Researcher: The target is a cyclase from Actinomycetes: MPTLYIEHPVTDFATWKTAFDRFAGARADAGVRRHRVRRPVDDPAYVVVDLDFDDVAGAERFLGFLKSTVWGSPENAPALAGAPRTRILETAEDHQGSEPSTST

The starting design is an 88-residue minibinder: SEVERLLARIDEEILELQLKFLARVVVEMESEEEARRFVERNMRNFLINLGLVRGEPDEELLKAMIEELYKRFEKYREAERARRAAAQ

Structure prediction before any mutation:
């Protein structure tokens, strides 16, 4: 299951989250299966988002929507404070719980 | 026409996402005037962000392109209204 990975600075998290929530329908329409919103522990004015899709083409289309409709419009991205960095990722491993791995 | 030629360059799946987004927002609006301004403003930005037009120097072309997109938008608006009525 590929992931559209997004990170960027924000003016403040609350404003960003309100805007993000308005796109719940757009995420559903684009086929986003789940999302995760994270914040750096040392930077409260920054967000990291994972959006999971059924295929890479869906991730690419939603990225195109974000660029054309959201990030390029202050009305739709009022908290955007810097250029987003993005990657489309494949899942190589996904485990619950971890086994320590040691190498010497 | 040049309008039709330029609109044909738009990725149809990205356009569909954009039009569905607009429909979800405007069906919650009470004012038809505000809904229309919201849609036209977003279509303007969409066309500029795609690099199809430059904005100010291309205003007449931009207006014509928005008018054509608005005709397509109305179908999505009606579909969203129907979807919400059926969910009730």
């Amino acid at each position: 299951m590929p992931t559209l990975y997004i990170e960027h600075p924000v003016t403040d998290f609350a404003t960003w989250k309100t805007a993000f929530d308005r796109f719940a329908g757009a995420r559903a329409d684009a086929g986003v299966r789940r999302h995760r919103v994270r914040r750096p522990v040392d930077d409260p004015a920054y967000v990291v988002v994972d959006l999971d899709f059924d295929d890479v083409a869906g991730a690419e289309r939603f990225l195109g929507f974000l660029k054309s409709t959201v990030w390029g419009s202050p009305e739709n991205a009022p908290a955007l404070a810097g250029a987003p960095r993005t990657r489309i990722l494949e899942t190589a491993e996904d485990h619950q719980g971890s086994e320590p791995s040691t190498s010497t | 026409s040049e309008v039709e030629r330029l609109l044909a360059r738009i990725d149809e799946e990205i356009l569909e996402l954009q039009l569905k987004f607009l429909a979800r927002v405007v069906v919650e609006m009470e004012s038809e005037e505000e809904a229309r301004r919201f849609v036209e403003r977003n279509m303007r930005n969409f066309l500029i962000n795609l690099g199809l037009v430059r904005g100010e120097p291309d205003e007449e072309l931009l207006k014509a392109m928005i008018e054509e997109l608005y005709k397509r938008f109305e179908k999505y608006r009606e579909a969203e209204r129907a979807r919400r009525a059926a969910a009730q």

Modeller: Every structure and binding verdict here comes from computation, not measurement.

Researcher: The binder's Phe21, on helix 2, rests against the target's Phe23, Phe65, Thr69 and Asn76. Would Phe21 to Gln be worth keeping?

Modeller: No, predicted binding declines. Gln still meets target Phe23 and Phe65 and hydrogen-bonds to the backbone of Arg22, but loses Thr69 and Asn76. A polar amide is probably a poor substitute for a broad ring on this aromatic patch.

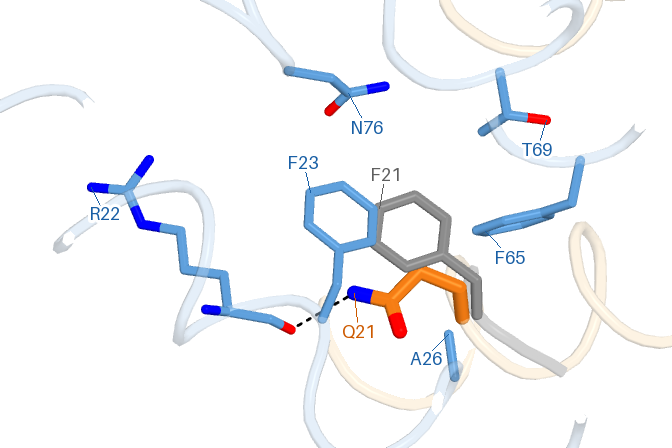
Phe21 to Gln, with the old side chain gray, the new one orange, and target residues including Arg22, Phe23 and Phe65 blue. In every panel, a dashed line is a polar contact in that particular model; the discussion ignores those that don't recur across predictions.

Researcher: Binder Ile14, also on helix 2, touches target Arg61 and Gly64. True or false: Ile14 to Arg would boost affinity.

Modeller: False; predicted affinity drops sharply. The new arginine keeps target Gly64 but loses Arg61, and binder Leu50 comes away from target Ser68. Replacing a compact hydrophobic group with a positive charge beside another arginine likely costs packing and adds repulsion.

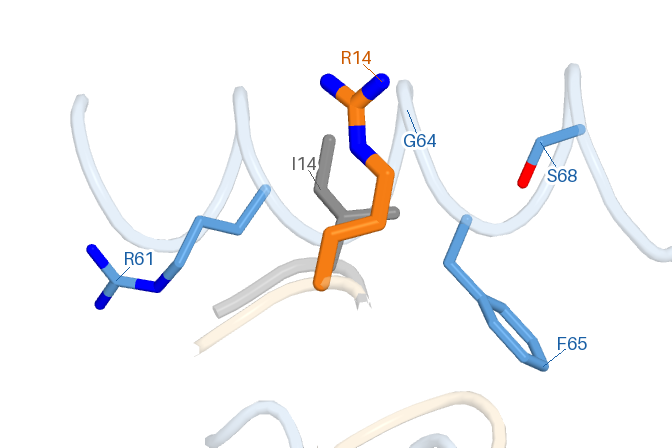
Ile14 to Arg, with target Arg61, Gly64, Phe65 and Ser68.

Researcher: On helix 3, binder Asn42 hydrogen-bonds to target Asn76. Is Asn42 to Trp enhancing, neutral or detrimental?

Modeller: Strongly detrimental, by prediction. The variant has no reliable modelled placement, so its contacts cannot be described. The bulky indole may simply not fit where the small amide sits.

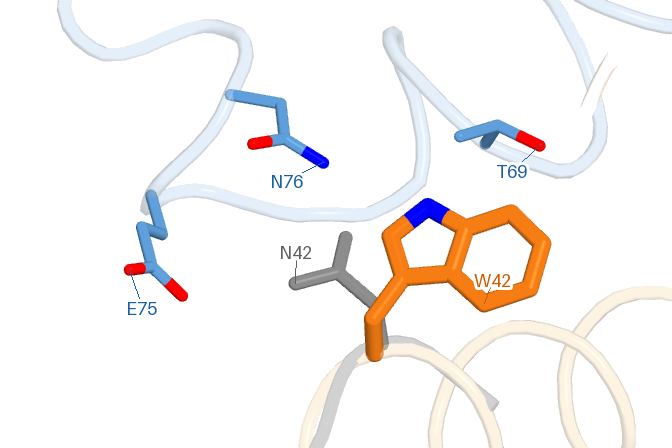
Asn42 to Trp, overlaid on the reference's pose, with target Thr69, Glu75 and Asn76.

Researcher: Binder Phe46, on helix 3, lies against target Ser68. Does Phe46 to Met retain, exceed or fall short of the binding of the reference, our best design so far?

Modeller: It is predicted to fall short. Met only grazes target Ser68, and new contacts from binder Gln18 to target Phe65 and Thr69 do not compensate. A flexible chain probably covers this stretch of helix less well than a flat ring.

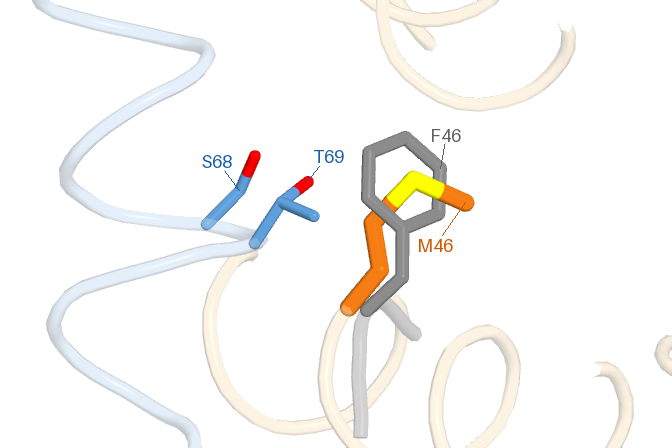
Phe46 to Met, with target Ser68 and Thr69.

Researcher: At that same contact with target Ser68, should I prioritize Phe46 to Tyr when choosing binders to make?

Modeller: No, deprioritize it; modelled binding falls. Tyr still lies against Ser68, and binder Ile14 and Gln18 both gain contact with target Phe65, so the contacts do not explain the loss. The added hydroxyl may be costly to bury.

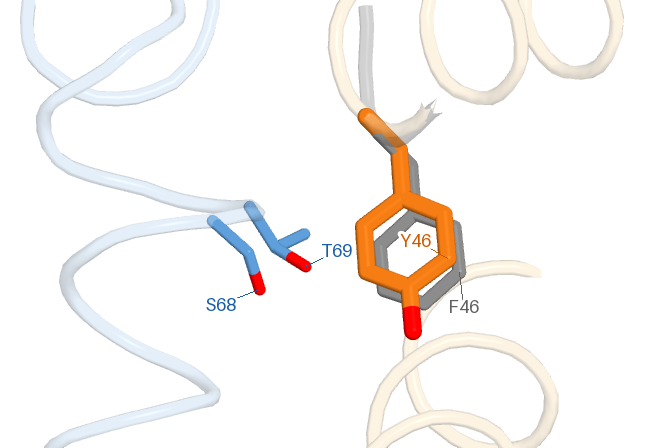
Phe46 to Tyr, with target Ser68 and Thr69.

Researcher: Binder Asn49, on helix 3, sits against target Ser68 and Gly72 and hydrogen-bonds to their backbone. Does the Asn49 to Phe variant lose affinity?

Modeller: No, predicted affinity is preserved. Phe leans on target Lys67 and Ser68, while the hydrogen bonds disappear and binder Leu50 loses its contact. The new packing may offset those losses. With no gain, the starting design remains the reference.

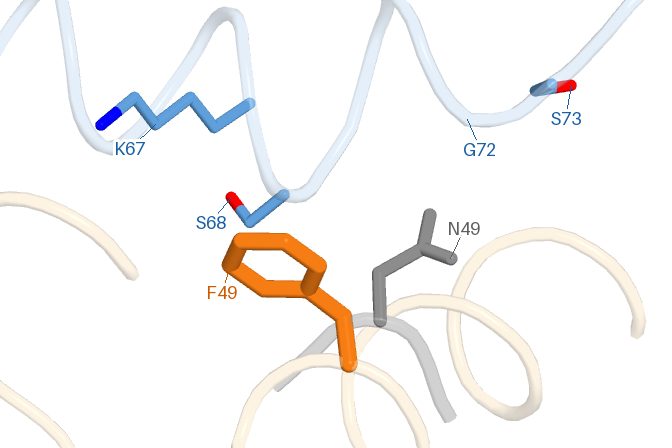
Asn49 to Phe, with target Lys67, Ser68, Gly72 and Ser73.

Researcher: Back to binder Phe21, which spans target Phe23, Phe65, Thr69 and Asn76. Would Phe21 to Asp be worth adopting?

Modeller: No, computed binding declines. Of those residues, Asp reaches only the phenylalanines. It covers less surface, and its carboxylate probably pays a price for giving up water in nonpolar surroundings.

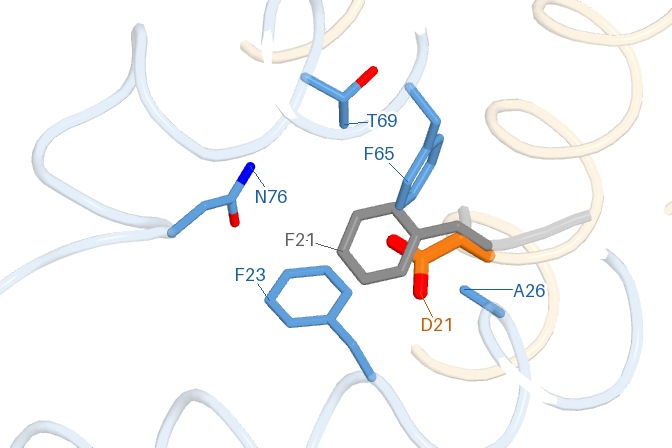
Phe21 to Asp, with target Phe23, Phe65, Thr69 and Asn76.

Researcher: Binder Glu13, on helix 2, lies against target Arg61 and forms a salt bridge with it. True or false: Glu13 to Gly would boost affinity.

Modeller: True, predicted affinity goes up, and this variant becomes the reference. Gly hardly reaches target Arg61, but binder Leu17 now packs against that arginine. An exposed salt bridge often contributes little, and removing the side chain may let the neighbouring surfaces fit better.

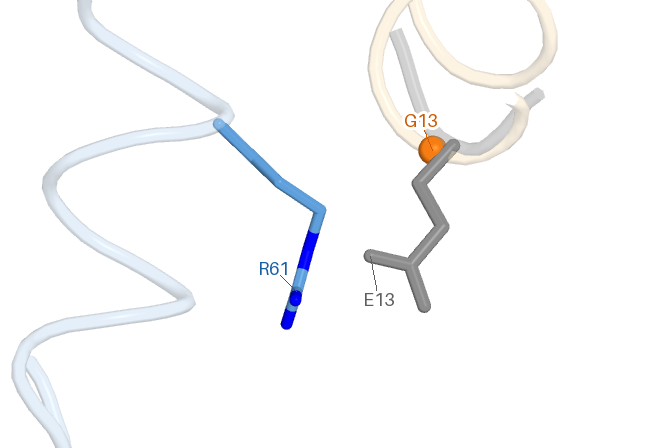
Glu13 to Gly, with target Arg61.

Researcher: Binder Leu17, on helix 2, now nestles among target Asp29, Ala30, Arg61, Phe62 and Phe65. How would you classify Leu17 to Ser: enhancing, neutral or detrimental?

Modeller: Highly detrimental in the prediction. Ser keeps only target Phe65. Binder Ile14 also loses target Arg61, and binder Lys20 loses target Asp29. A small polar residue probably leaves a hydrophobic hollow unfilled, loosening the contacts around it.

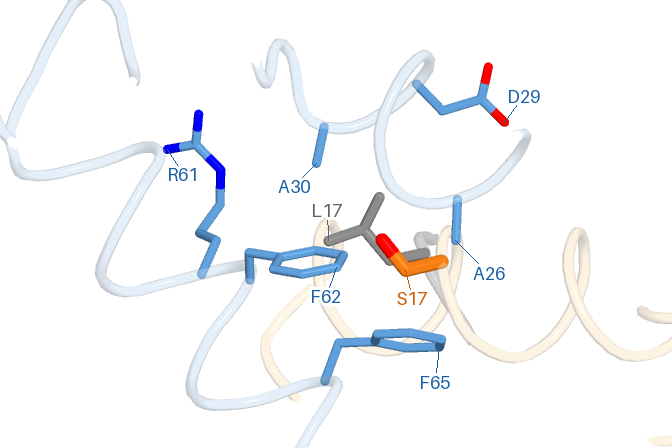
Leu17 to Ser, with target Asp29, Ala30, Arg61, Phe62 and Phe65.

Researcher: Binder Asn42 has its hydrogen bond to target Asn76. Does Asn42 to Gln retain, exceed or fall short of the reference's binding?

Modeller: It is expected to retain it. Gln hydrogen-bonds to target Glu75 as well as Asn76, while binder Asn49 loses its bond to target Gly72. The longer amide seems to fit, with gain and loss roughly cancelling, so Asn42 stays.

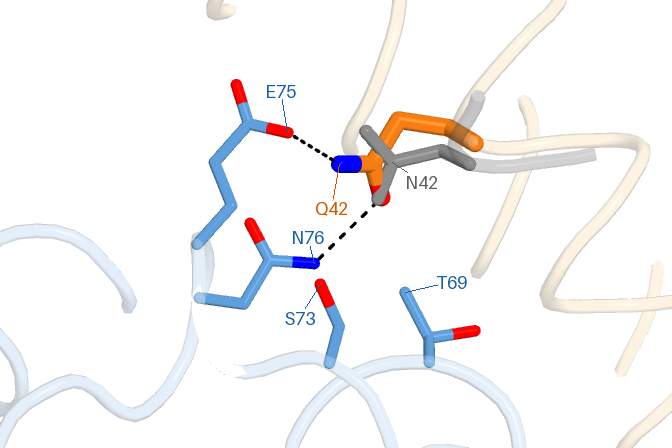
Asn42 to Gln, with target Thr69, Ser73, Glu75 and Asn76.

Researcher: Binder Asn45, on helix 3, only skims target Ser68, Gly72 and Ser73. Should I prioritize Asn45 to Leu?

Modeller: There is no particular reason to; predicted binding is about the same. Leu settles against target Ser73, and binder Asn49 loses its bond to target Gly72. This polar loop residue probably offers little to a hydrophobic side chain.

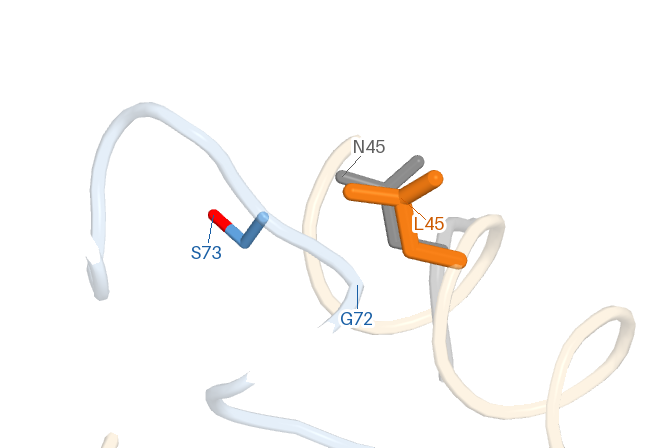
Asn45 to Leu, with target Gly72 and Ser73.

Researcher: Binder Leu50, further along helix 3, contacts target Ser68. Does the Leu50 to Val variant lose affinity?

Modeller: No, modelled affinity holds. The shorter Val scarcely reaches Ser68, which suggests that this contact contributes little. The reference is unchanged.

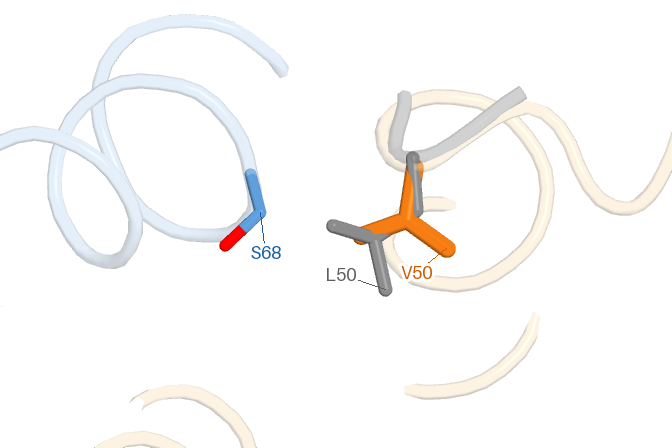
Leu50 to Val, with target Ser68.

Researcher: Binder Asn49 hydrogen-bonds to the backbone of target Ser68 and Gly72. Would Asn49 to Thr be worth keeping?

Modeller: Not especially; predicted binding barely changes. Thr touches target Ser68 but makes neither hydrogen bond. Together with the Phe variant, this suggests that those bonds are dispensable.

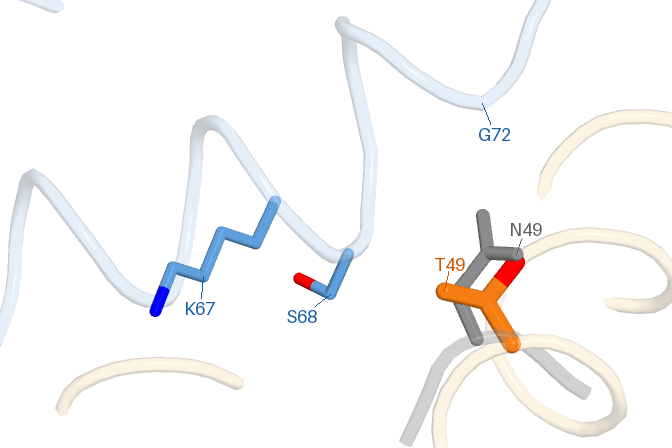
Asn49 to Thr, with target Lys67, Ser68 and Gly72.

Researcher: Binder Phe21 still covers target Phe23, Phe65, Thr69 and Asn76. True or false: Phe21 to Glu would raise affinity.

Modeller: False; computed affinity falls steeply. Glu keeps the target's phenylalanines but loses Thr69 and Asn76. As with Asp, the likely problem is a charge placed against aromatic rings, combined with reduced coverage.

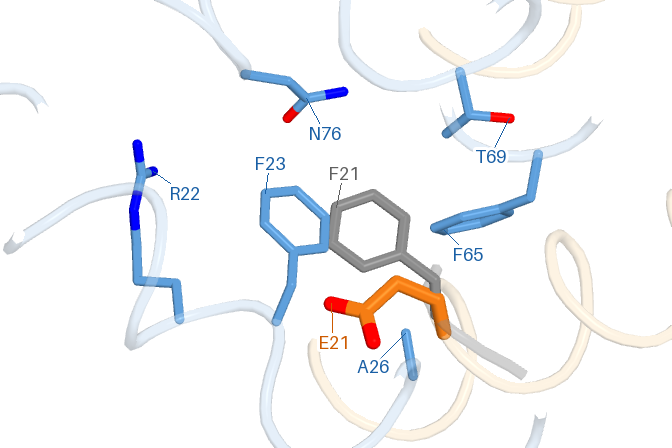
Phe21 to Glu, with target Arg22, Phe23, Phe65, Thr69 and Asn76.

Researcher: Binder Leu17 fills the space between target Asp29, Ala30, Arg61, Phe62 and Phe65. Is Leu17 to Met enhancing, neutral or detrimental?

Modeller: Detrimental to predicted binding. Met keeps most of those contacts, but both it and binder Lys20 lose target Asp29. Hydrophobicity alone seems insufficient here, and leucine's branched shape probably fits better.

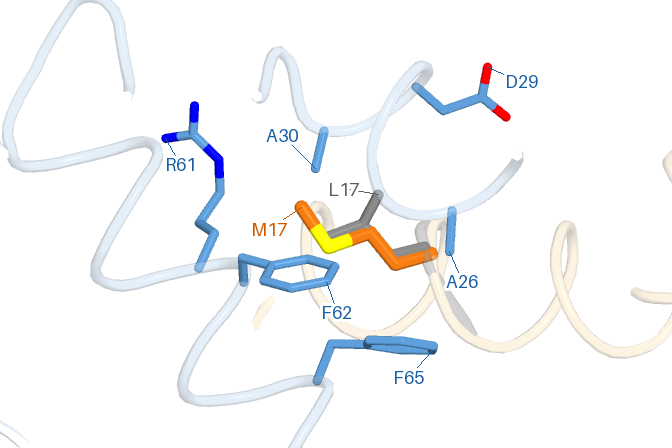
Leu17 to Met, with target Asp29, Ala30, Arg61, Phe62 and Phe65.

Researcher: Take the binder's ring against target Phe23, Phe65, Thr69 and Asn76 again. Does Phe21 to Thr match, exceed or fall short of the reference?

Modeller: Its predicted binding falls far short. Thr retains only target Phe23 and Phe65. Binder Gln18 gains a hydrogen bond to target Thr69, as with the other Phe21 mutations, without making up the loss. Since Thr is uncharged, the missing ring is the likely common cause.

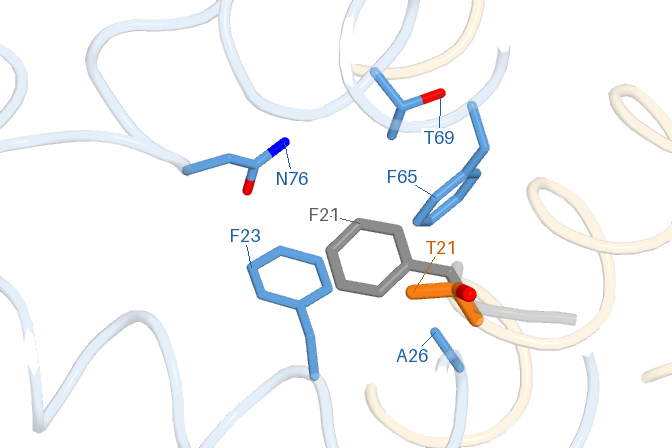
Phe21 to Thr, with target Phe23, Phe65, Thr69 and Asn76.

Researcher: Binder Gly13 makes only glancing contact with target Arg61. Should I prioritize Gly13 to Val?

Modeller: No, expected binding falls. Val and binder Asp11 both contact target Arg61, but binder Leu17 loses target Arg61 and Phe62, and binder Lys20 loses target Asp29. Bulk here, whether Val or Glu, may interfere with the seating of helix 2.

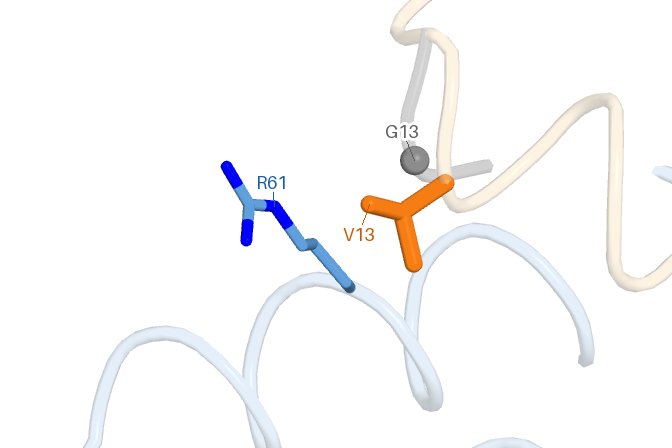
Gly13 to Val, with target Arg61.

Researcher: Returning to binder Asn49 and its backbone bonds with target Ser68 and Gly72, does Asn49 to Asp lose affinity?

Modeller: Yes, predicted affinity is lost. Asp touches target Ser68 and makes neither bond. Phe and Thr shed those bonds without penalty, so the negative charge is the likelier cause, perhaps because it lies near backbone carbonyl oxygens.

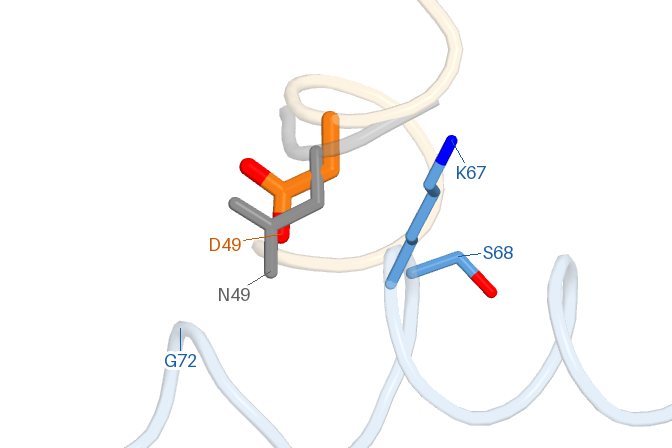
Asn49 to Asp, with target Lys67, Ser68 and Gly72.

Researcher: Binder Gln18, on helix 2, rests against target Thr69. Would Gln18 to His be worth keeping?

Modeller: Yes, predicted binding improves, and this variant becomes the reference. His keeps the packing and adds a hydrogen bond to target Thr69. Gln can make such a bond in other variants, so the advantage may lie in a more rigid ring that both packs and bonds.

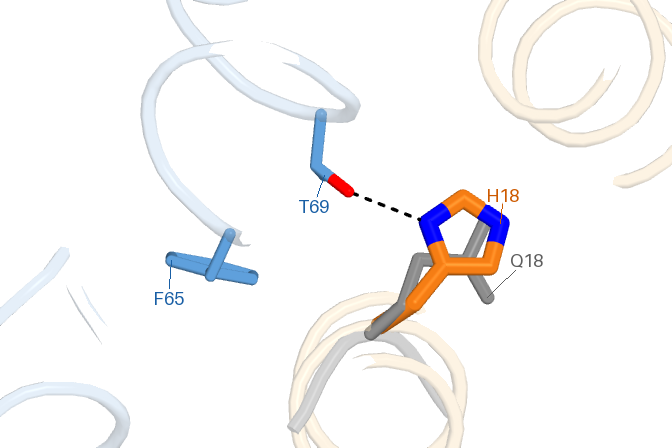
Gln18 to His, with target Phe65 and Thr69.

Researcher: Which design is best overall?

Modeller: The one carrying Glu13 to Gly and Gln18 to His. It is predicted to bind better than the start, and its interface is modelled with confidence. Its sequence is: SEVERLLARIDEGILELHLKFLARVVVEMESEEEARRFVERNMRNFLINLGLVRGEPDEELLKAMIEELYKRFEKYREAERARRAAAQ

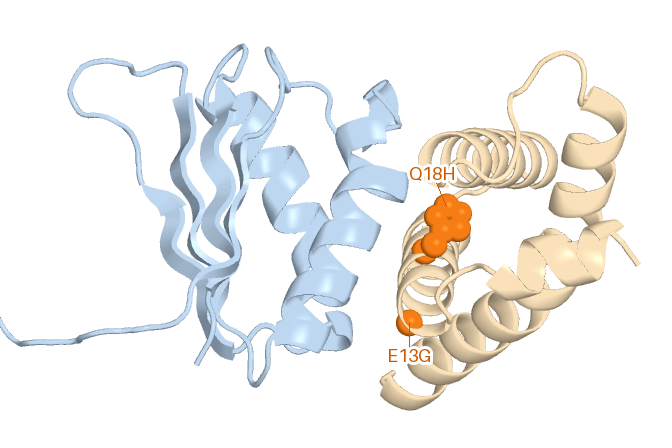
The whole final complex, with the target pale blue, the binder pale orange, and the changes at binder Gly13 and His18 as orange spheres.

Researcher: What does this target want from a binder?

Modeller: The predictions favor a hydrophobic ridge on binder helix 2: Ile14 against target Arg61 and Gly64, Leu17 among target Ala30, Phe62 and Phe65, and Phe21 against target Phe23 and Phe65. Beside that ridge, they prefer glycine at binder position 13 and histidine at 18, bonded to target Thr69.

On binder helix 3, they favor an amide at 42 for target Asn76 and phenylalanine at 46 over target Ser68, while positions 45, 49 and 50 are more tolerant. Binder Arg24 and Arg41 form modelled salt bridges with target Asp29 and Glu75 respectively, though no variant tests their worth.

In the binder, the predictions argue against polar or charged replacements along the ridge, Met at 17, Glu or Val at 13, Trp at 42, Met or Tyr at 46, and Asp at 49.